Student: What surface does this minibinder cover on its target, a putative pre-16S rRNA nuclease from an unclassified Coxiella?

The target sequence is: MVSFSTLQKILEKLNVSHLMVLGFDFGLKRIGIAVGQTLTRSAHPNTILKSKNGIPWKQINEIIKIWEIDTLVVGIPYNMDGSEQFVTYAARKFANTLRSKTDLPVYTVDERLTTVEARKLYFNRKKNFKFPKQFDSYAAKIILEQWLQENTDPPK

The starting binder, of 83 residues, is: NRAEEILEKYDKLFDKVFLEKHKEMNKPDKILFHAVRMKAAEALLEAKSEERIEKIEKMYEKLIEVIKKGEFDKLIDVFEKYL

This is the structural model for those sequences.
């Protein structure tokens, strides 16, 4: 349980070390995006962008600007045995191009080390998932929260 | 259930008011906005009674109200009052 005094204490100790972070679930047809930050080490699903006709760099740059993003995190979809597929290569290329276009730090997350695939199967079986596209931004949230938990310190 | 309905409603409202207000926010305001959104959702999912859920729903209403007024420095005060 997070108490009010914990949040206020953290905010009173805020300085330039806290970061806004953008997470990506890269796909050839769609890119899921989540926004998170190091203060709470949590993220919300933000949006899903179409990528079928090319990477939507203008829309990505606008999100980076309005949230003042400091760091980028990209999920890399390996086959479960660790082998690569075309989307694996495309996701790594996307991460590299992100780094060069934004001049921001870009980290990758092996999606096999997250719960994305298990939650995708759960959502599909529940039939509560009205639109398959909604999952892409939720997957981005999972990827980003995994990175936040493993790569940042808990609030003091 | 009711907590899920409240969460879905306010997730949409938080998205909307951010798009309306982000130009009025400096970096600390954006961090605070995001943190409050996350902690309110956490409080809602941890609520164990209908009375608690109702109190958190009123907190959501007040949070959105102060964001719409551009009073970002009052977000912590709202948490103090309702939690």
């Amino acid at each position: 349980m997070v108490s009010f005094s914990t949040l206020q204490k953290i905010l009173e100790k805020l300085n330039v070390s806290h970061l806004m972070v953008l997470g990506f679930d890269f796909g050839l047809k769609r890119i899921g995006i989540a926004v998170g930050q190091t203060l709470t080490r949590s993220a919300h699903p933000n949006t899903i962008l179409k990528s079928k006709n090319g990477i939507p760099w203008k829309q990505i740059n606008e999100i980076i600007k309005i949230w003042e993003i400091d760091t980028l995190v990209v999920g890399i979809p390996y086959n479960m045995d660790g082998s690569e597929q075309f989307v694996t290569y495309a996701a790594r290329k996307f991460a590299n191009t992100l780094r060069s276009k934004t001049d921001l730090p870009v980290y990758t997350v092996d999606e096999r080390l997250t719960t994305v695939e298990a939650r995708k199967l759960y959502f599909n079986r529940k039939k509560n998932f009205k639109f398959p596209k909604q999952f892409d931004s939720y997957a981005a949230k999972i990827i980003l929260e995994q990175w936040l938990q493993e790569n940042t310190d808990p609030p003091k | 259930n009711r907590a899920e309905e409240i969460l879905e409603k306010y997730d949409k409202l938080f998205d909307k008011v951010f798009l309306e207000k982000h130009k009025e926010m400096n970096k600390p305001d954006k961090i605070l906005f995001h943190a409050v959104r996350m902690k309110a959702a956490e409080a809602l999912l941890e609520a164990k009674s209908e009375e608690r859920i109702e109190k958190i729903e009123k907190m959501y209403e007040k949070l959105i109200e102060v964001i719409k007024k551009g009073e970002f420095d009052k977000l912590i005060d709202v948490f103090e009052k309702y939690l």

Tutor: It covers strand residues, including M20, V35 to Q37 and S42 to H44, together with helical I66 and W67 and the target's N-terminal region. Binder helix 2 supplies most contacts, joined by helices 1 and 4. Every structure and binding outcome here is a computer prediction, not a measurement.

Student: What comes of F to K at position 18 in the binder, together with K to Q at position 39?

Tutor: The predicted effect is strongly negative. In the starting design, F18 on helix 1 rests against target I66 and W67, while K39 on helix 2 meets target V2 and T40. The variant cannot be placed reliably. Putting charge against a hydrophobic patch is a plausible cause, but neither replacement is isolated.

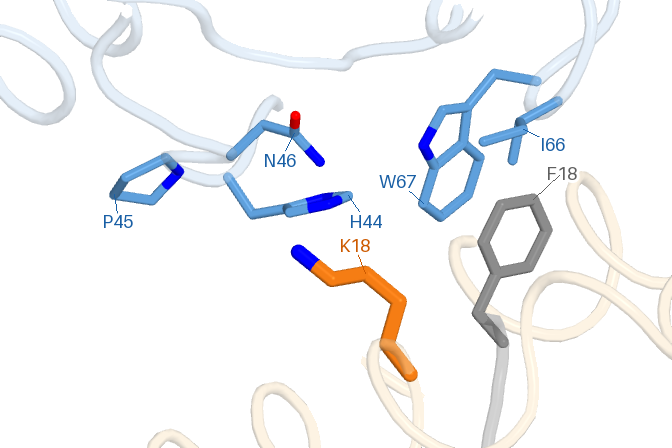
F to K at position 18 near target I66 and W67, with the old side chain gray, the new one orange and target residues blue. Here and below, any dashes link polar atoms that lie close in one sampled model; only those that persist from model to model count as bonds in the text.

Student: And K to P at position 30, in helix 2?

Tutor: This has a large negative predicted effect. The lysine forms a hydrogen bond to the backbone of target I66 and a salt bridge with E68. Proline can supply neither and may distort the helix; no dependable binding arrangement emerges.

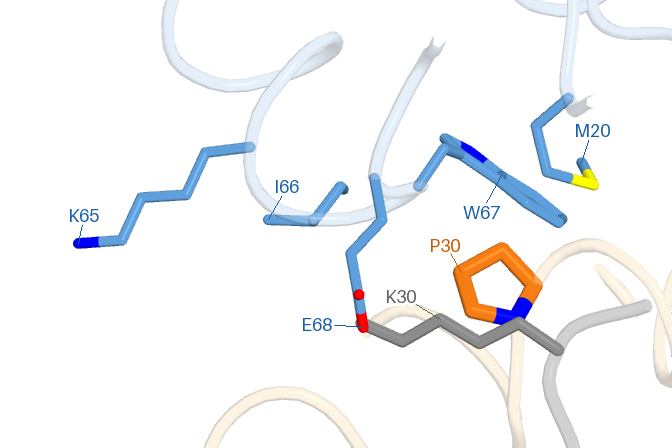
K to P at position 30, overlaid on the earlier pose beside target I66 and E68.

Student: How does R to K at position 37 fare?

Tutor: The prediction is negative. Arginine both leans on target H44 and hydrogen bonds to it, whereas lysine keeps only the packing. Although binder K30 gains contact with target E68, preserving the charge at 37 seems insufficient.

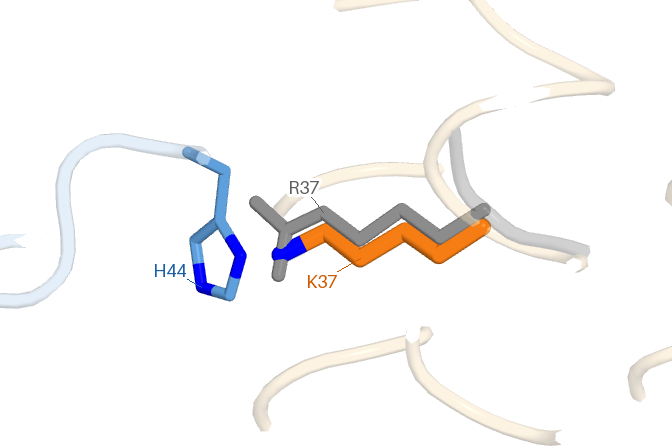
R to K at position 37, beside target H44.

Student: What about K to I at position 30?

Tutor: Its predicted effect is sharply negative, and the binder's placement becomes uncertain. Like proline, isoleucine lacks the charged tip that reaches target I66 and E68, suggesting that those polar links matter.

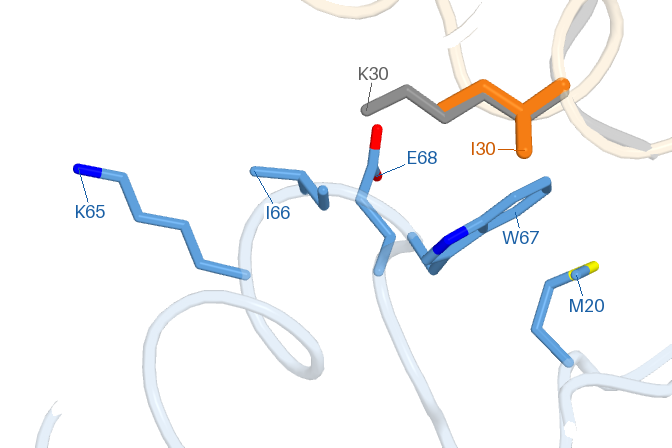
K to I at position 30, superimposed on the earlier pose near target I66 and E68.

Student: In helix 4, what does F to W at position 79 do?

Tutor: The predicted effect is neutral, so the starting design remains the current lead. Either ring lies against target F4, and the larger one apparently adds little.

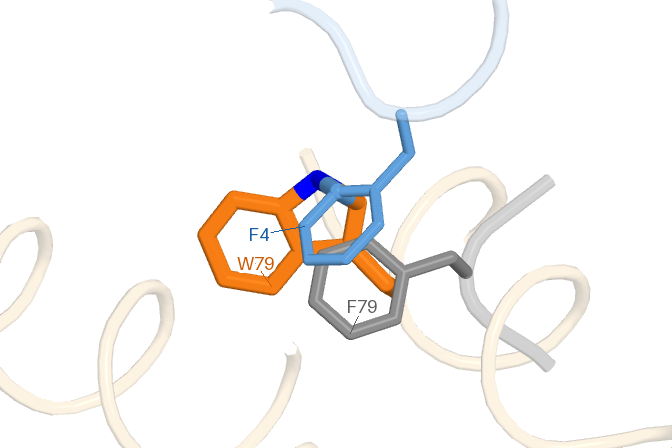
F to W at position 79, next to target F4.

Student: Back in helix 2, what follows from A to Q at position 35?

Tutor: A strongly negative predicted effect. Alanine only grazes target L7, Q37, L39 and T40, and with glutamine there is no trustworthy fit. The space probably accommodates only a small side chain, so light contact need not mean spare room.

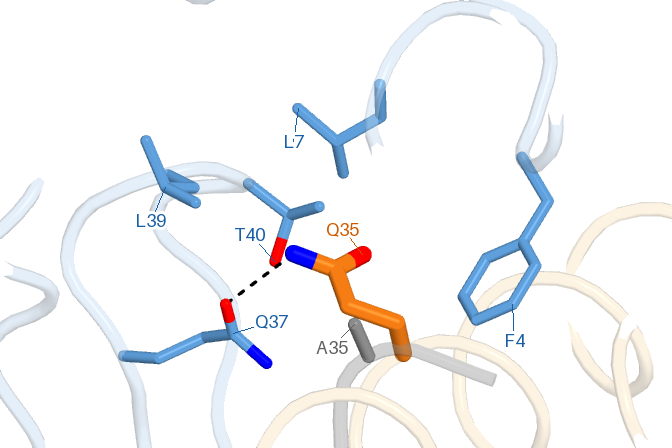
A to Q at position 35, among target L7, Q37, L39 and T40.

Student: Suppose M to L at position 38 comes with F to L at position 79?

Tutor: Together they have a negative predicted effect. L38 retains methionine's contacts with target S42, A43 and H44, but L79 loses target F4, and binder I31 loses target L39. Reduced hydrophobic packing may be responsible, though the two replacements cannot be judged separately.

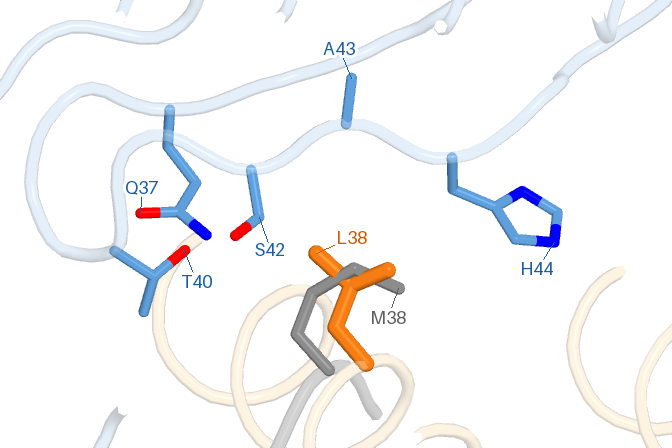
M to L at position 38, alongside target S42, A43 and H44.

Student: What happens with H to R at position 34?

Tutor: The effect is predicted to be strongly negative. This helix 2 histidine nestles against target M20, V35, G36, Q37 and W67, hydrogen bonding to Q37, H44 and the V35 backbone. Arginine leaves no reliably modelled complex, perhaps because it is too long and charged for this enclosed site.

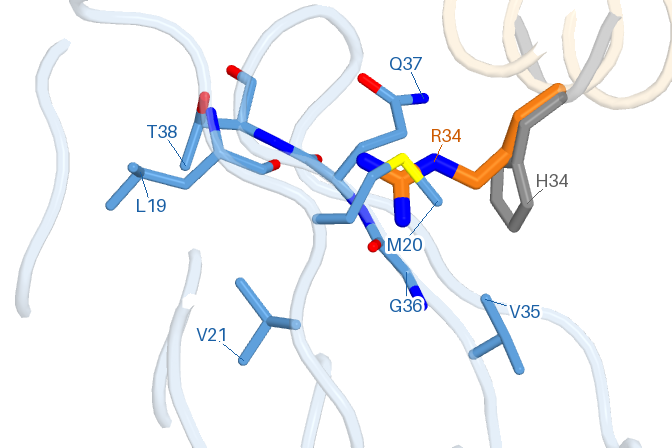
H to R at position 34, overlaid on the earlier pose near target M20, V35 and Q37.

Student: And E to A at position 80, in helix 4?

Tutor: The predicted effect is positive, and this variant becomes the current lead. Both side chains touch target F4, so the contacts do not explain the gain. Removing a charge beside an aromatic ring, or alanine's preference for helices, might help.

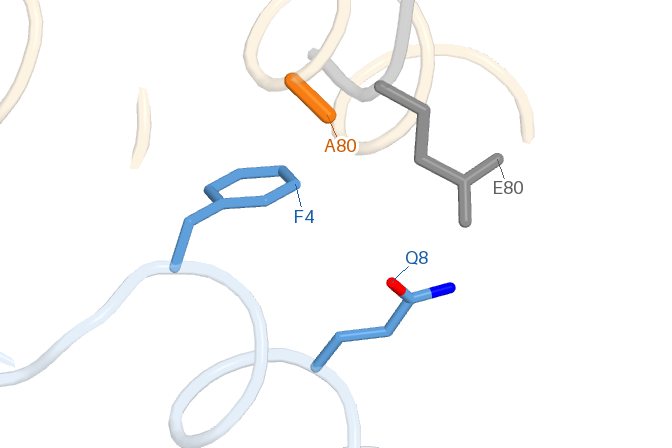
E to A at position 80, with target F4 and Q8.

Student: How about I to L at position 31 plus F to V at position 79?

Tutor: That pair comes out negative in the prediction. Position 31 keeps target H18 and M20 but trades L39 for packing and a backbone hydrogen bond with Q37. Position 79 has no persistent target contact in either the current lead or the variant. Losing L39 could matter, but so could valine's poor fit to a helix.

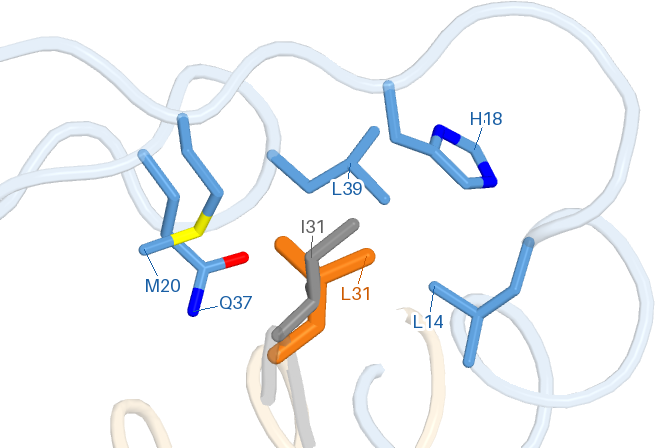
I to L at position 31, near target H18, M20, Q37 and L39.

Student: What does E to K at position 4 do, in helix 1?

Tutor: Its predicted effect is negative. Neither residue holds a contact with the target, and binder I31 gains a backbone hydrogen bond to target Q37. The contacts leave this result unexplained.

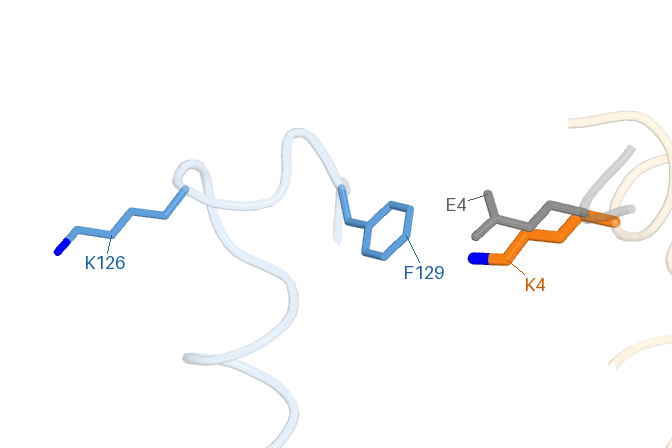
E to K at position 4, with target K126 and F129.

Student: What about H to V at position 34?

Tutor: Here the predicted effect is positive, and V34 joins A80 in the current lead. Valine gives up histidine's hydrogen bonds and keeps only target Q37 and W67 as packing partners. The binder shifts, bringing its I31 against target Q37 and taking A80 off target F4. Given arginine's result, a compact nonpolar group may suit this site better than polar ones, which must shed water to enter.

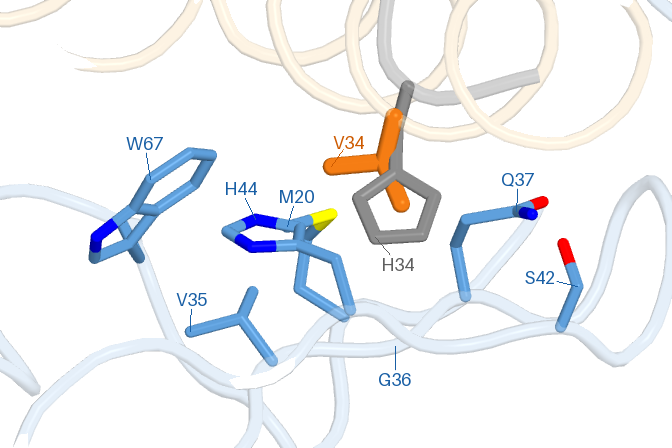
H to V at position 34, among target M20, Q37, H44 and W67.

Student: And R to S at position 37?

Tutor: A large negative effect is predicted. In the current lead, arginine still lies against target H44, while serine makes no lasting contact. Taken with lysine's milder setback, this suggests that reach matters and that arginine's flat end suits the histidine ring.

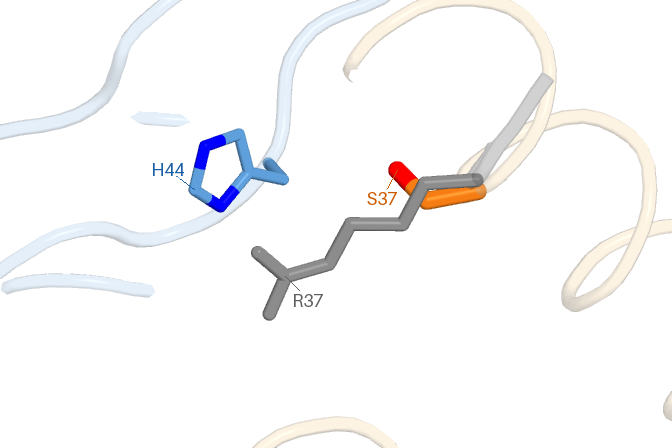
R to S at position 37, beside target H44.

Student: What comes of K to E at position 12 with M to A at position 38?

Tutor: The combined predicted effect is positive, and both enter the current lead. Position 12, in helix 1, has no stable target contact before or after. A38 keeps target S42 and A43 but releases H44. Meanwhile, binder V34 gains target M20 and V35, and binder E8 forms a salt bridge with target K130. Alanine may let helix 2 settle closer, but neither replacement can take the credit alone.

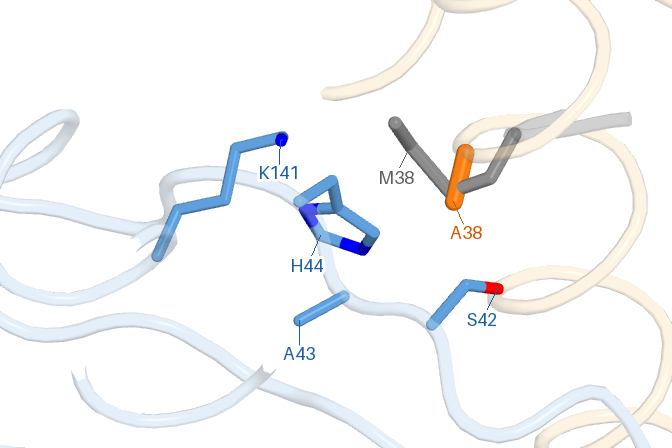
M to A at position 38, near target S42, A43 and H44.

Student: How does L to I at position 32 fare?

Tutor: It is neutral in the prediction and is not kept. This helix 2 position swaps a glancing contact with target L14 for one with L39. The bridge from binder E8 to target K130 disappears too, suggesting that it is dispensable.

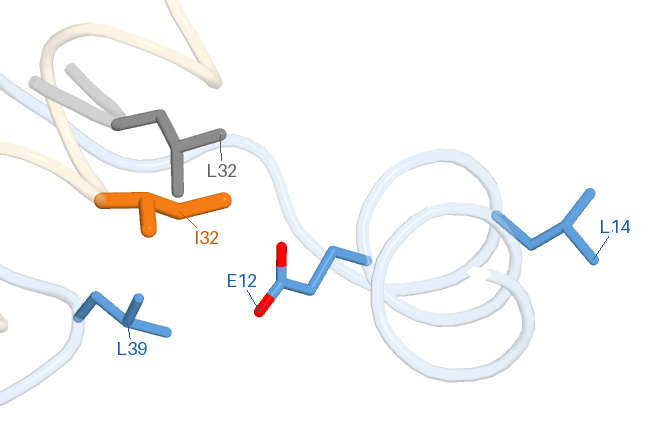
L to I at position 32, with target L14 and L39.

Student: And L to V at position 32?

Tutor: Again the predicted effect is neutral, so leucine stays. Valine brushes target L39 as well as L14. Binder R37 gains a hydrogen bond to target H44, while binder V34 and I76 lose target M20 and I10, respectively. These changes may offset each other.

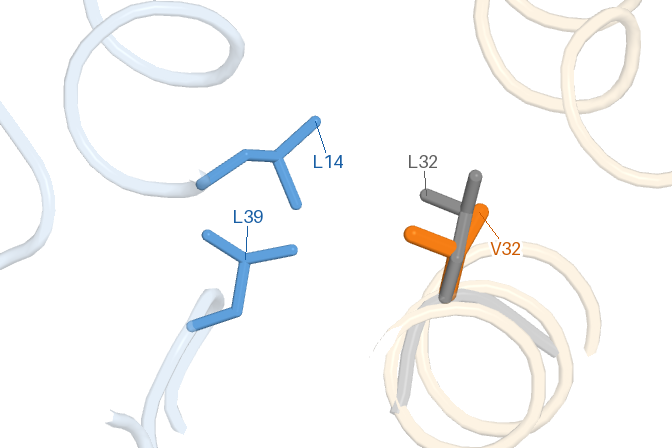
L to V at position 32, near target L14 and L39.

Student: What does K to R at position 30 do?

Tutor: The predicted effect is negative. Arginine preserves the links to target I66 and E68 and adds packing against W67 and E68, yet binder V34 loses target M20. The extra bulk may disturb how helix 2 sits.

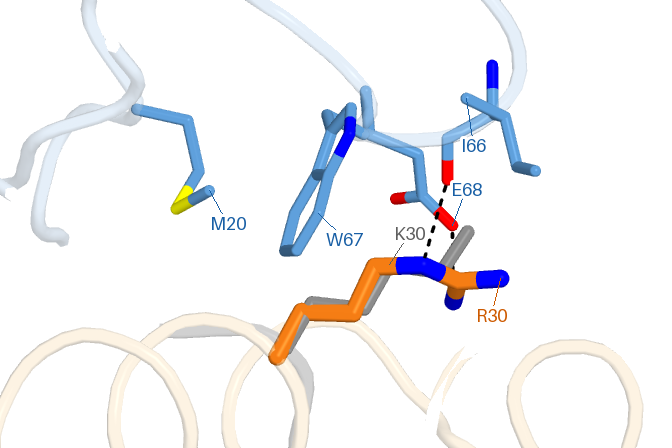
K to R at position 30, among target M20, I66, W67 and E68.

Student: Which design is best overall, and what does this target want from a binder?

Tutor: The best carries E to A at position 80, H to V at position 34, K to E at position 12 and M to A at position 38. Relative to the start, their joint predicted effect is strongly positive.

Its sequence is: NRAEEILEKYDELFDKVFLEKHKEMNKPDKILFVAVRAKAAEALLEAKSEERIEKIEKMYEKLIEVIKKGEFDKLIDVFAKYL

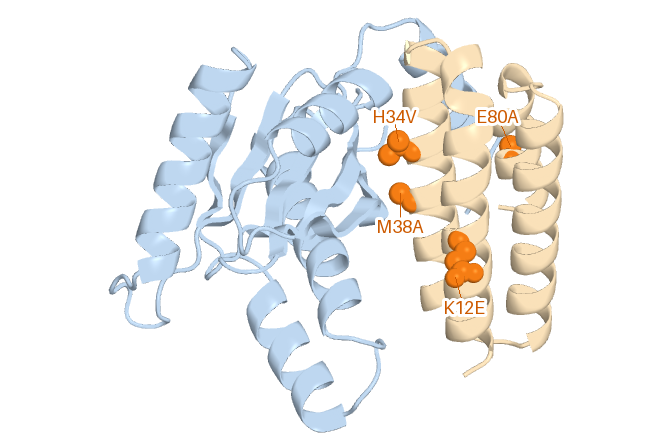
The whole final complex, with the target pale blue, the binder pale orange and side chains that differ from the start as orange spheres.

Tutor: The predictions favor a helix 2 with compact side chains at its center: valine at 34 against target M20, V35 to Q37 and W67, alanine at 35 beside target T40, and alanine at 38 against target S42 and A43, that last supported only in combination with binder E12. Around these, they favor lysine at 30 for target E68 and the I66 backbone, and arginine at 37 for target H44.

Hydrophobic contacts complete the modelled interface: binder F18 on target I66 and W67, binder I31 on target M20 and L39, and binder I76 and A80 on the target's N-terminal helix. Position 32 tolerates other branched nonpolar residues, and 79 accepts tryptophan. The predictions disfavor long polar side chains at 34 or 35, glutamate at 80, lysine at 4, and replacing the basic residues at 30 and 37, even with each other.